Side-chain replacements in a minibinder for a Digenea C2 domain-containing protein

The target was a C2 domain-containing protein from Digenea.

Target sequence: MYSLEVLVKEAVNLPNVEITGKSDPYVIVGFQGTTEKTKVIEDCLDPKWNETLKIDLKGKPLVASDVLLFTIKDKDKVSADKFMGSVEVPLRGLLTGSGELSSKLVLKNKKGQDTLVSDGFLYIAICYL

Starting binder sequence: GKPLTEKEQVKYAKLFVEKNYDEELKELEKEAESEDEVKDFIELTKAFMKGKMPVRDQLNIFENLFFDRLDDFEEFVKENQ

Backbone model:
């Protein structure tokens, strides 16, 4: 049985996407149709989740082309949750060495490109079990 | 040209929305009463156009709303400098 343990440490300098107040960010970690989510941190653009999410690989080992997608969203009580940033992380580095990686990730817009103004970062660590 | 300031980018973003989406927003308003995401798009676009928040937040909202049109926006800016 194979799994990933994904530590979602913190984000820095997230874009505020609320009309009033600050955003309420949480992170979605996606792998091939499976998602896991952190808790929401209210009214904060520099959240520290320090939360480990487990992704079950359903008995299939990683291959070099595998990626994780991290998406940060703003939780909205009355309307749809709003996008705050995303980044893809290649997993091929987990296939060699210790099976661990730790990264400072530059957040991208919905098109996977640099944002107009935001230079937010997401800090994570991944362990391949 | 030269890099635009955030204030200049907001100015062009508002002109872009006025030119390309004013009529569409009116039509969507007629249909929005049944879908939350369409209601959010309309509300956020109106708030962006009013500009009652910091310029950086205005740009973040614009980018989020019009992510599929950013190439068109860049061309619009080039043509109107």
């Amino acid at each position: 049985m194979y799994s990933l343990e994904v530590l979602v440490k913190e984000a820095v300098n997230l874009p505020n996407v609320e009309i009033t107040g600050k955003s309420d960010p949480y992170v979605i970690v996606g792998f091939q149709g499976t998602t896991e989510k952190t808790k929401v941190i209210e009214d904060c653009l520099d959240p520290k989740w320090n939360e480990t999410l487990k992704i079950d690989l359903k008995g299939k080992p990683l291959v070099a082309s595998d990626v994780l997608l991290f998406t940060i969203k703003d939780k909205d009580k009355v309307s749809a949750d709003k996008f705050m940033g995303s980044v893809e992380v290649p997993l091929r580095g987990l296939l060699t060495g210790s099976g661990e990686l730790s990264s400072k990730l530059v957040l991208k817009n919905k098109k996977g490109q640099d944002t107009l103004v935001s230079d937010g970062f997401l800090y994570i660590a991944i362990c391949y079990l | 040209g030269k890099p635009l300031t955030e204030k200049e980018q907001v100015k062009y973003a508002k002109l872009f929305v006025e030119k390309n989406y004013d009529e569409e927003l009116k039509e969507l308003e007629k249909e929005a009463e049944s879908e939350d995401e369409v209601k959010d798009f309309i509300e956020l676009t109106k708030a962006f156009m009013k500009g009652k928040m910091p310029v950086r937040d205005q740009l973040n909202i614009f980018e989020n709303l019009f992510f599929d049109r950013l190439d068109d926006f860049e061309e619009f800016v080039k043509e109107n400098q």

All structures were computed, and each effect was judged by a prediction model's interface score, with nothing measured in the lab.

The first variant carried Q9L in helix 1 of the binder, where the glutamine had grazed target L116. It was predicted to bind more tightly and became the baseline. L9 touched L116 just as lightly, so the contacts did not explain the gain, though leucine may have suited the helix or its nonpolar surroundings.

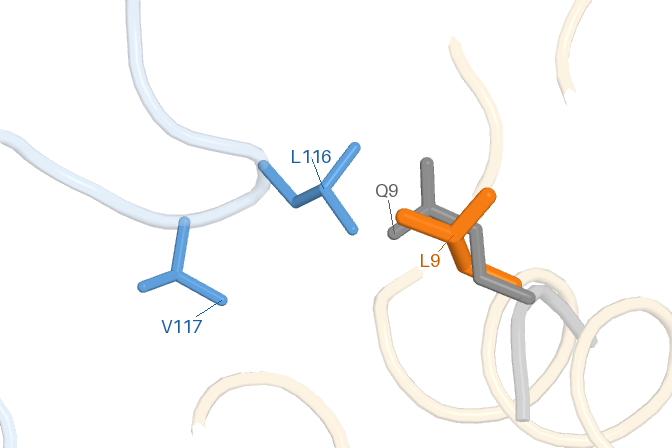
Q9L beside target L116 and V117, with the old side chain gray, the new one orange and target residues blue. These views use one predicted model apiece and draw its polar contacts as dashes; some don't hold up in repeat predictions, and the text doesn't count them.

The next variant combined D57N in helix 3 with F67W in the following loop. D57 had packed against and hydrogen-bonded to target N16, while F67 had rested on target K110. The pair was predicted to strengthen binding greatly, and both were kept. Each new residue packed against the same partner, and binder I61 gained contact with target V17, although hydrogen bonds to target N16, S79 and S118 disappeared. The broader tryptophan ring may have covered the lysine better, but neither replacement was tested alone.

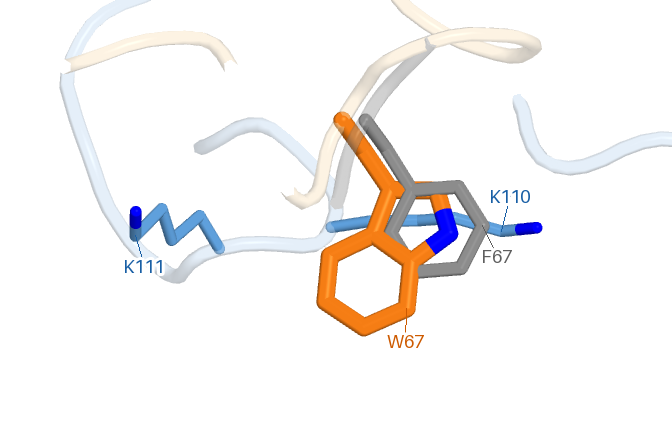
F67W with target K110 and K111.

E63L replaced a helix 3 glutamate that had packed against target N109, T115 and L116 and hydrogen-bonded to N109 and the L116 backbone. The variant was far inferior by the score and was dropped. The model could not place the binder reliably, possibly because leucine could not supply those hydrogen bonds.

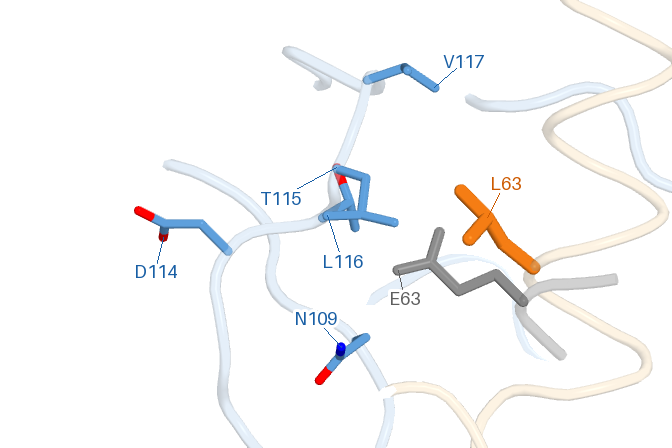
E63L among target N109, T115 and L116.

D40N in helix 2 came with N60I in helix 3. D40 had hydrogen-bonded to the target backbone at A80, and N60 had done so at N16 while touching target P15. Together they were expected to hurt badly, and the baseline stood. N40 only brushed target S79 and K82, while I60 lay against target P15 and V117. Nonpolar contact apparently did not repay the lost backbone bonds.

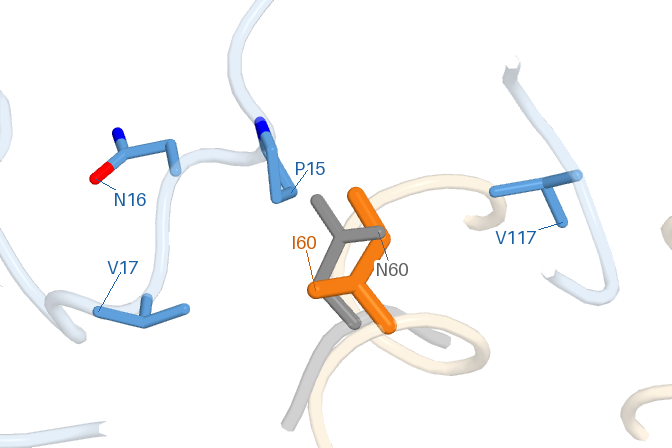
N60I with target P15, N16, V17 and V117.

E63A shortened the glutamate bonded to target N109 and the L116 backbone. This variant was predicted to bind much more weakly and was discarded. A63 retained only the packing against L116, and binder D40 and N60 lost their bonds to the target backbone, though N57 gained one. Alanine probably lacked both the reach and the polar atoms this site required.

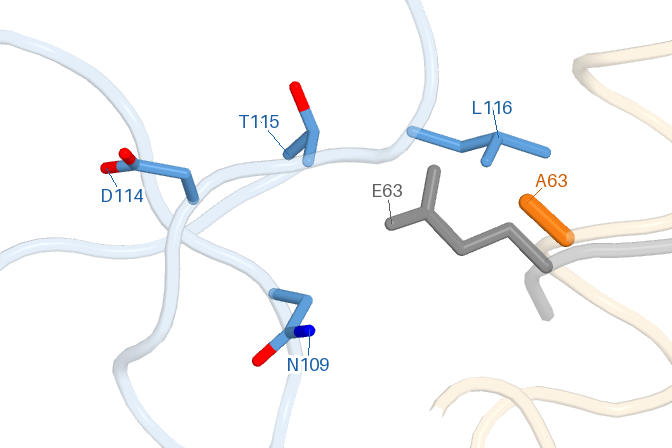
E63A near target N109, T115 and L116.

R56H in helix 3 was paired with F73L in helix 4. R56 had leaned on target V117, whereas F73 had made no lasting target contact. The pair was expected to hurt and was not retained. H56 still met V117 and L73 stayed off the interface. Helix 2 gained contacts with target S79 and I19, but binder N60 lost its bond to the target N16 backbone. That loss, or altered packing within the binder, may have contributed.

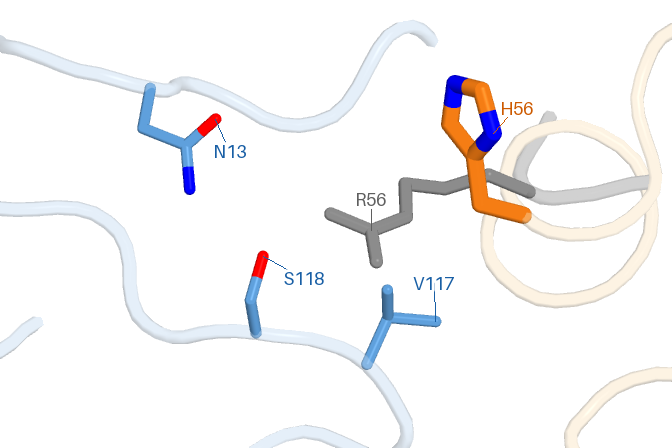
R56H with target N13, V117 and S118.

N57T and R69K changed an asparagine lying against target N16 and a loop arginine with no persistent target partner. Predicted binding was about the same, and the baseline was left alone. T57 skimmed target N16 and E18, and K69 found no partner, suggesting that close packing at position 57 was dispensable.

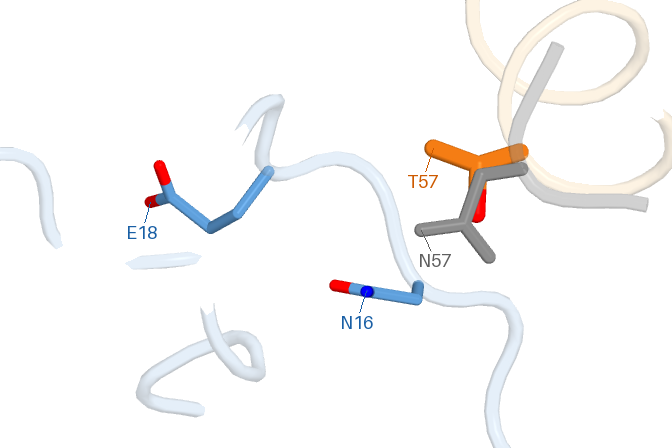
N57T beside target N16 and E18.

L9F enlarged the leucine, which in this baseline lightly touched target V117. The replacement was predicted to weaken binding sharply and was rejected. F9 made no steady contact with the target, and binder E6 came away from V117. The bulky ring may have shifted how helix 1 sat.

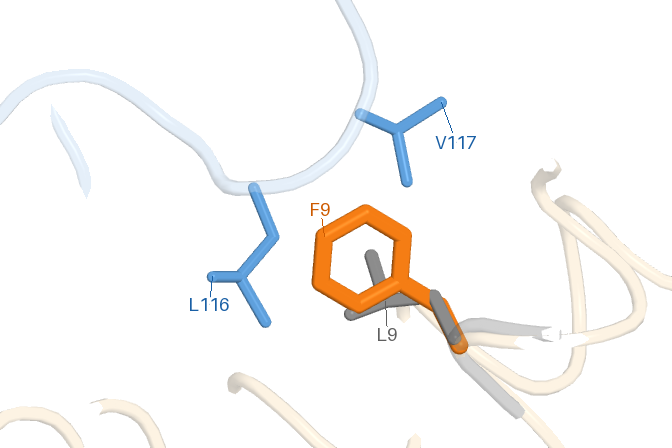
L9F near target L116 and V117.

E6D in helix 1 and R56L in helix 3 altered residues that had both rested on target V117. By the score this variant was far inferior, so neither was kept. L56 still reached V117, but D6 no longer engaged the target, and new contacts elsewhere with target S79 and E18 did not compensate. Aspartate may have been too short, although its effect was not separated from that of R56L.

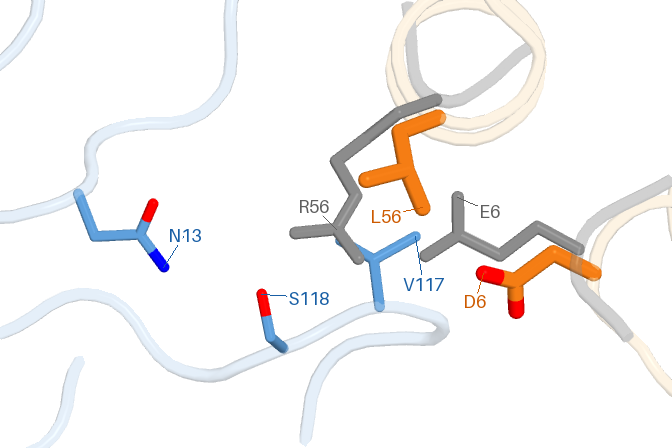
R56L and E6D with target N13, V117 and S118.

N57D restored the starting aspartate, alongside N60F. N57 had packed against target N16, and N60 had touched target P15 and bonded to the N16 backbone. Much weaker binding was predicted, and the baseline held. F60 spread across target P15, V17, F83, M84 and T115, and D57 bonded to the N16 backbone, but binder I61 left target V17. As with isoleucine, a hydrophobic residue at 60 may have been a poor exchange for asparagine, though the restored charge at 57 could also have mattered.

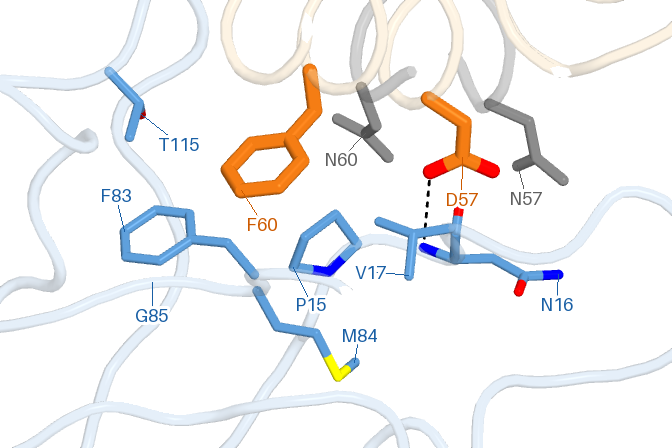
N60F and N57D among target P15, N16, V17, F83, M84 and T115.

D40G and E63H removed the carboxylates that had bonded to the target at A80 and at N109 and L116, respectively. The combination was expected to hurt severely and was set aside. No dependable binding arrangement emerged. This fitted the earlier replacements of E63, although glycine could also have loosened helix 2.

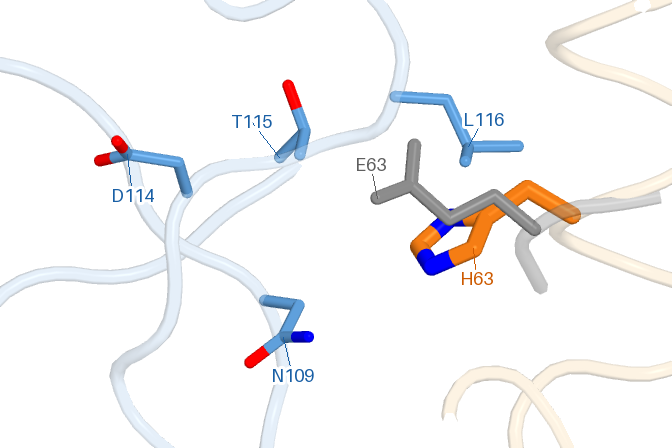
E63H with target N109, T115 and L116.

M53E and L70M replaced a loop methionine packed against target I19 and a helix 4 leucine grazing target N109 and L116. The variant scored as far inferior and went no further. Its placement on the target was too uncertain to assign contacts. A charge beside the nonpolar I19 was a plausible cause, but L70M could not be excluded.

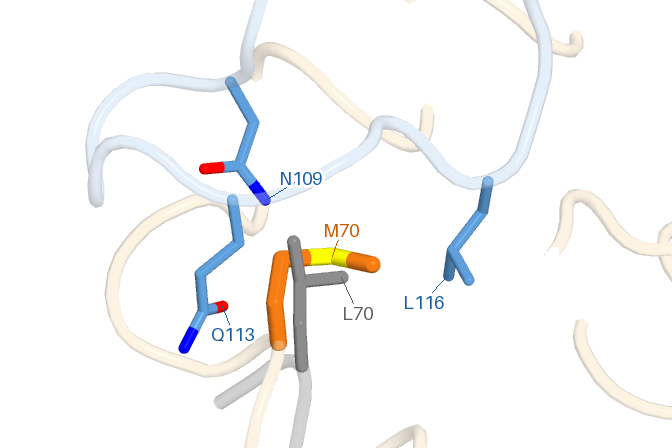
L70M near target N109, Q113 and L116.

K11E accompanied W67G. K11 in helix 1 had no regular target contact, while W67 had lain on target K110. The replacements were predicted to weaken binding and were not adopted. E11 remained off the interface, G67 only brushed target K111, and binder E63 lost its packing against target N109. Removing the aromatic surface and making the loop more flexible seemed the likelier explanation.

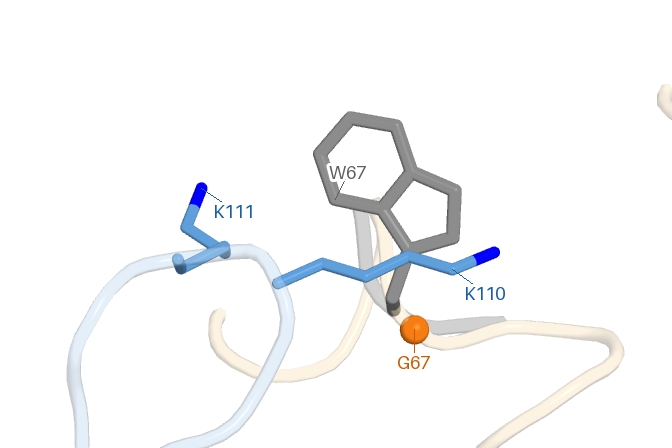
W67G with target K110 and K111.

L9K put a charged side chain where leucine had skimmed target V117. It was expected to hurt, so leucine stayed. K9 hydrogen-bonded to the target L116 backbone, and binder N57 gained backbone bonds to target N16 and E18, but binder E6 and D40 lost their holds on target V117 and A80. The E6 contact had also vanished with phenylalanine, hinting that leucine better preserved the seating of helix 1.

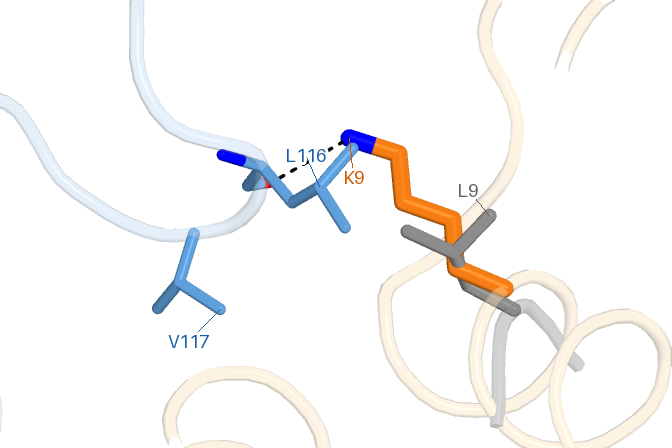
L9K beside target L116 and V117.

E43K and L44Y changed neighbors in helix 2. In the baseline, E43 had no stable target contact, and L44 packed against target I19 and K82. The variant was predicted to bind more tightly and became the new baseline. K43 reached I19, and Y44 kept both of leucine's partners. Binder D40 traded its bond to target A80 for a hydrogen bond to S79 and a salt bridge with K82, while binder N57 bonded to the target E18 backbone. Fuller coverage of I19 and the rearranged polar contacts may have helped, with the credit belonging to the pair.

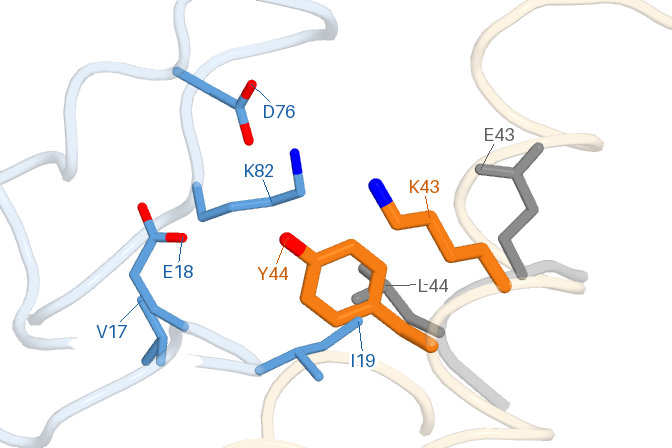
L44Y and E43K with target E18, I19, D76 and K82.

E74K reversed the charge of a helix 4 residue that had no consistent target contact. The score was essentially unchanged, and E74 was retained. K74 only grazed target Q113 and L116, probably too lightly to matter.

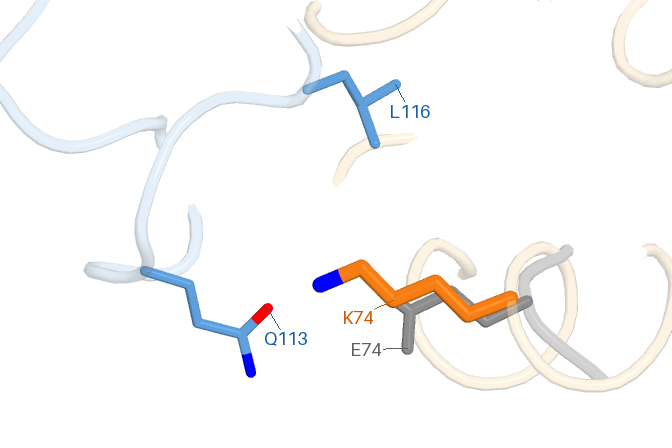
E74K near target Q113 and L116.

The best design carried Q9L, E43K, L44Y, D57N and F67W. It was far superior to the start by the score, and its interface was predicted with confidence.

Final binder sequence: GKPLTEKELVKYAKLFVEKNYDEELKELEKEAESEDEVKDFIKYTKAFMKGKMPVRNQLNIFENLFWDRLDDFEEFVKENQ

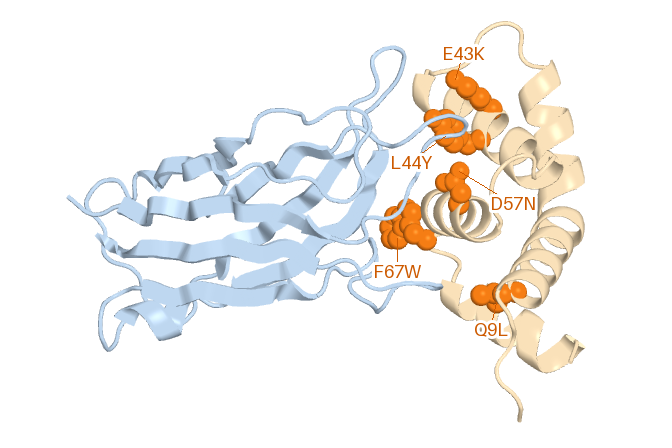
The final complex, with the target pale blue, the binder pale orange and side chains differing from the start as orange spheres.

The predictions favored a binder with glutamate at 63, bonded to target N109 and the L116 backbone. On evidence from paired replacements, they also favored asparagine at 60 against the target N16 backbone and aspartate at 40 near target S79 and K82. Around these polar contacts, the preferred design covered target I19 with K43, Y44 and M53, met target V117 with E6 and R56, and laid W67 on target K110 and K111. Leucine was the best residue tried at binder position 9, while positions 57, 69 and 74 tolerated some change.

The predictions argued against replacing binder E63 or placing phenylalanine or lysine at 9. Less directly, they disfavored hydrophobic residues at 60, a negative charge at 53 and shorter side chains at 6 or 67. Added contacts were often not enough to improve predicted binding when existing ones were lost.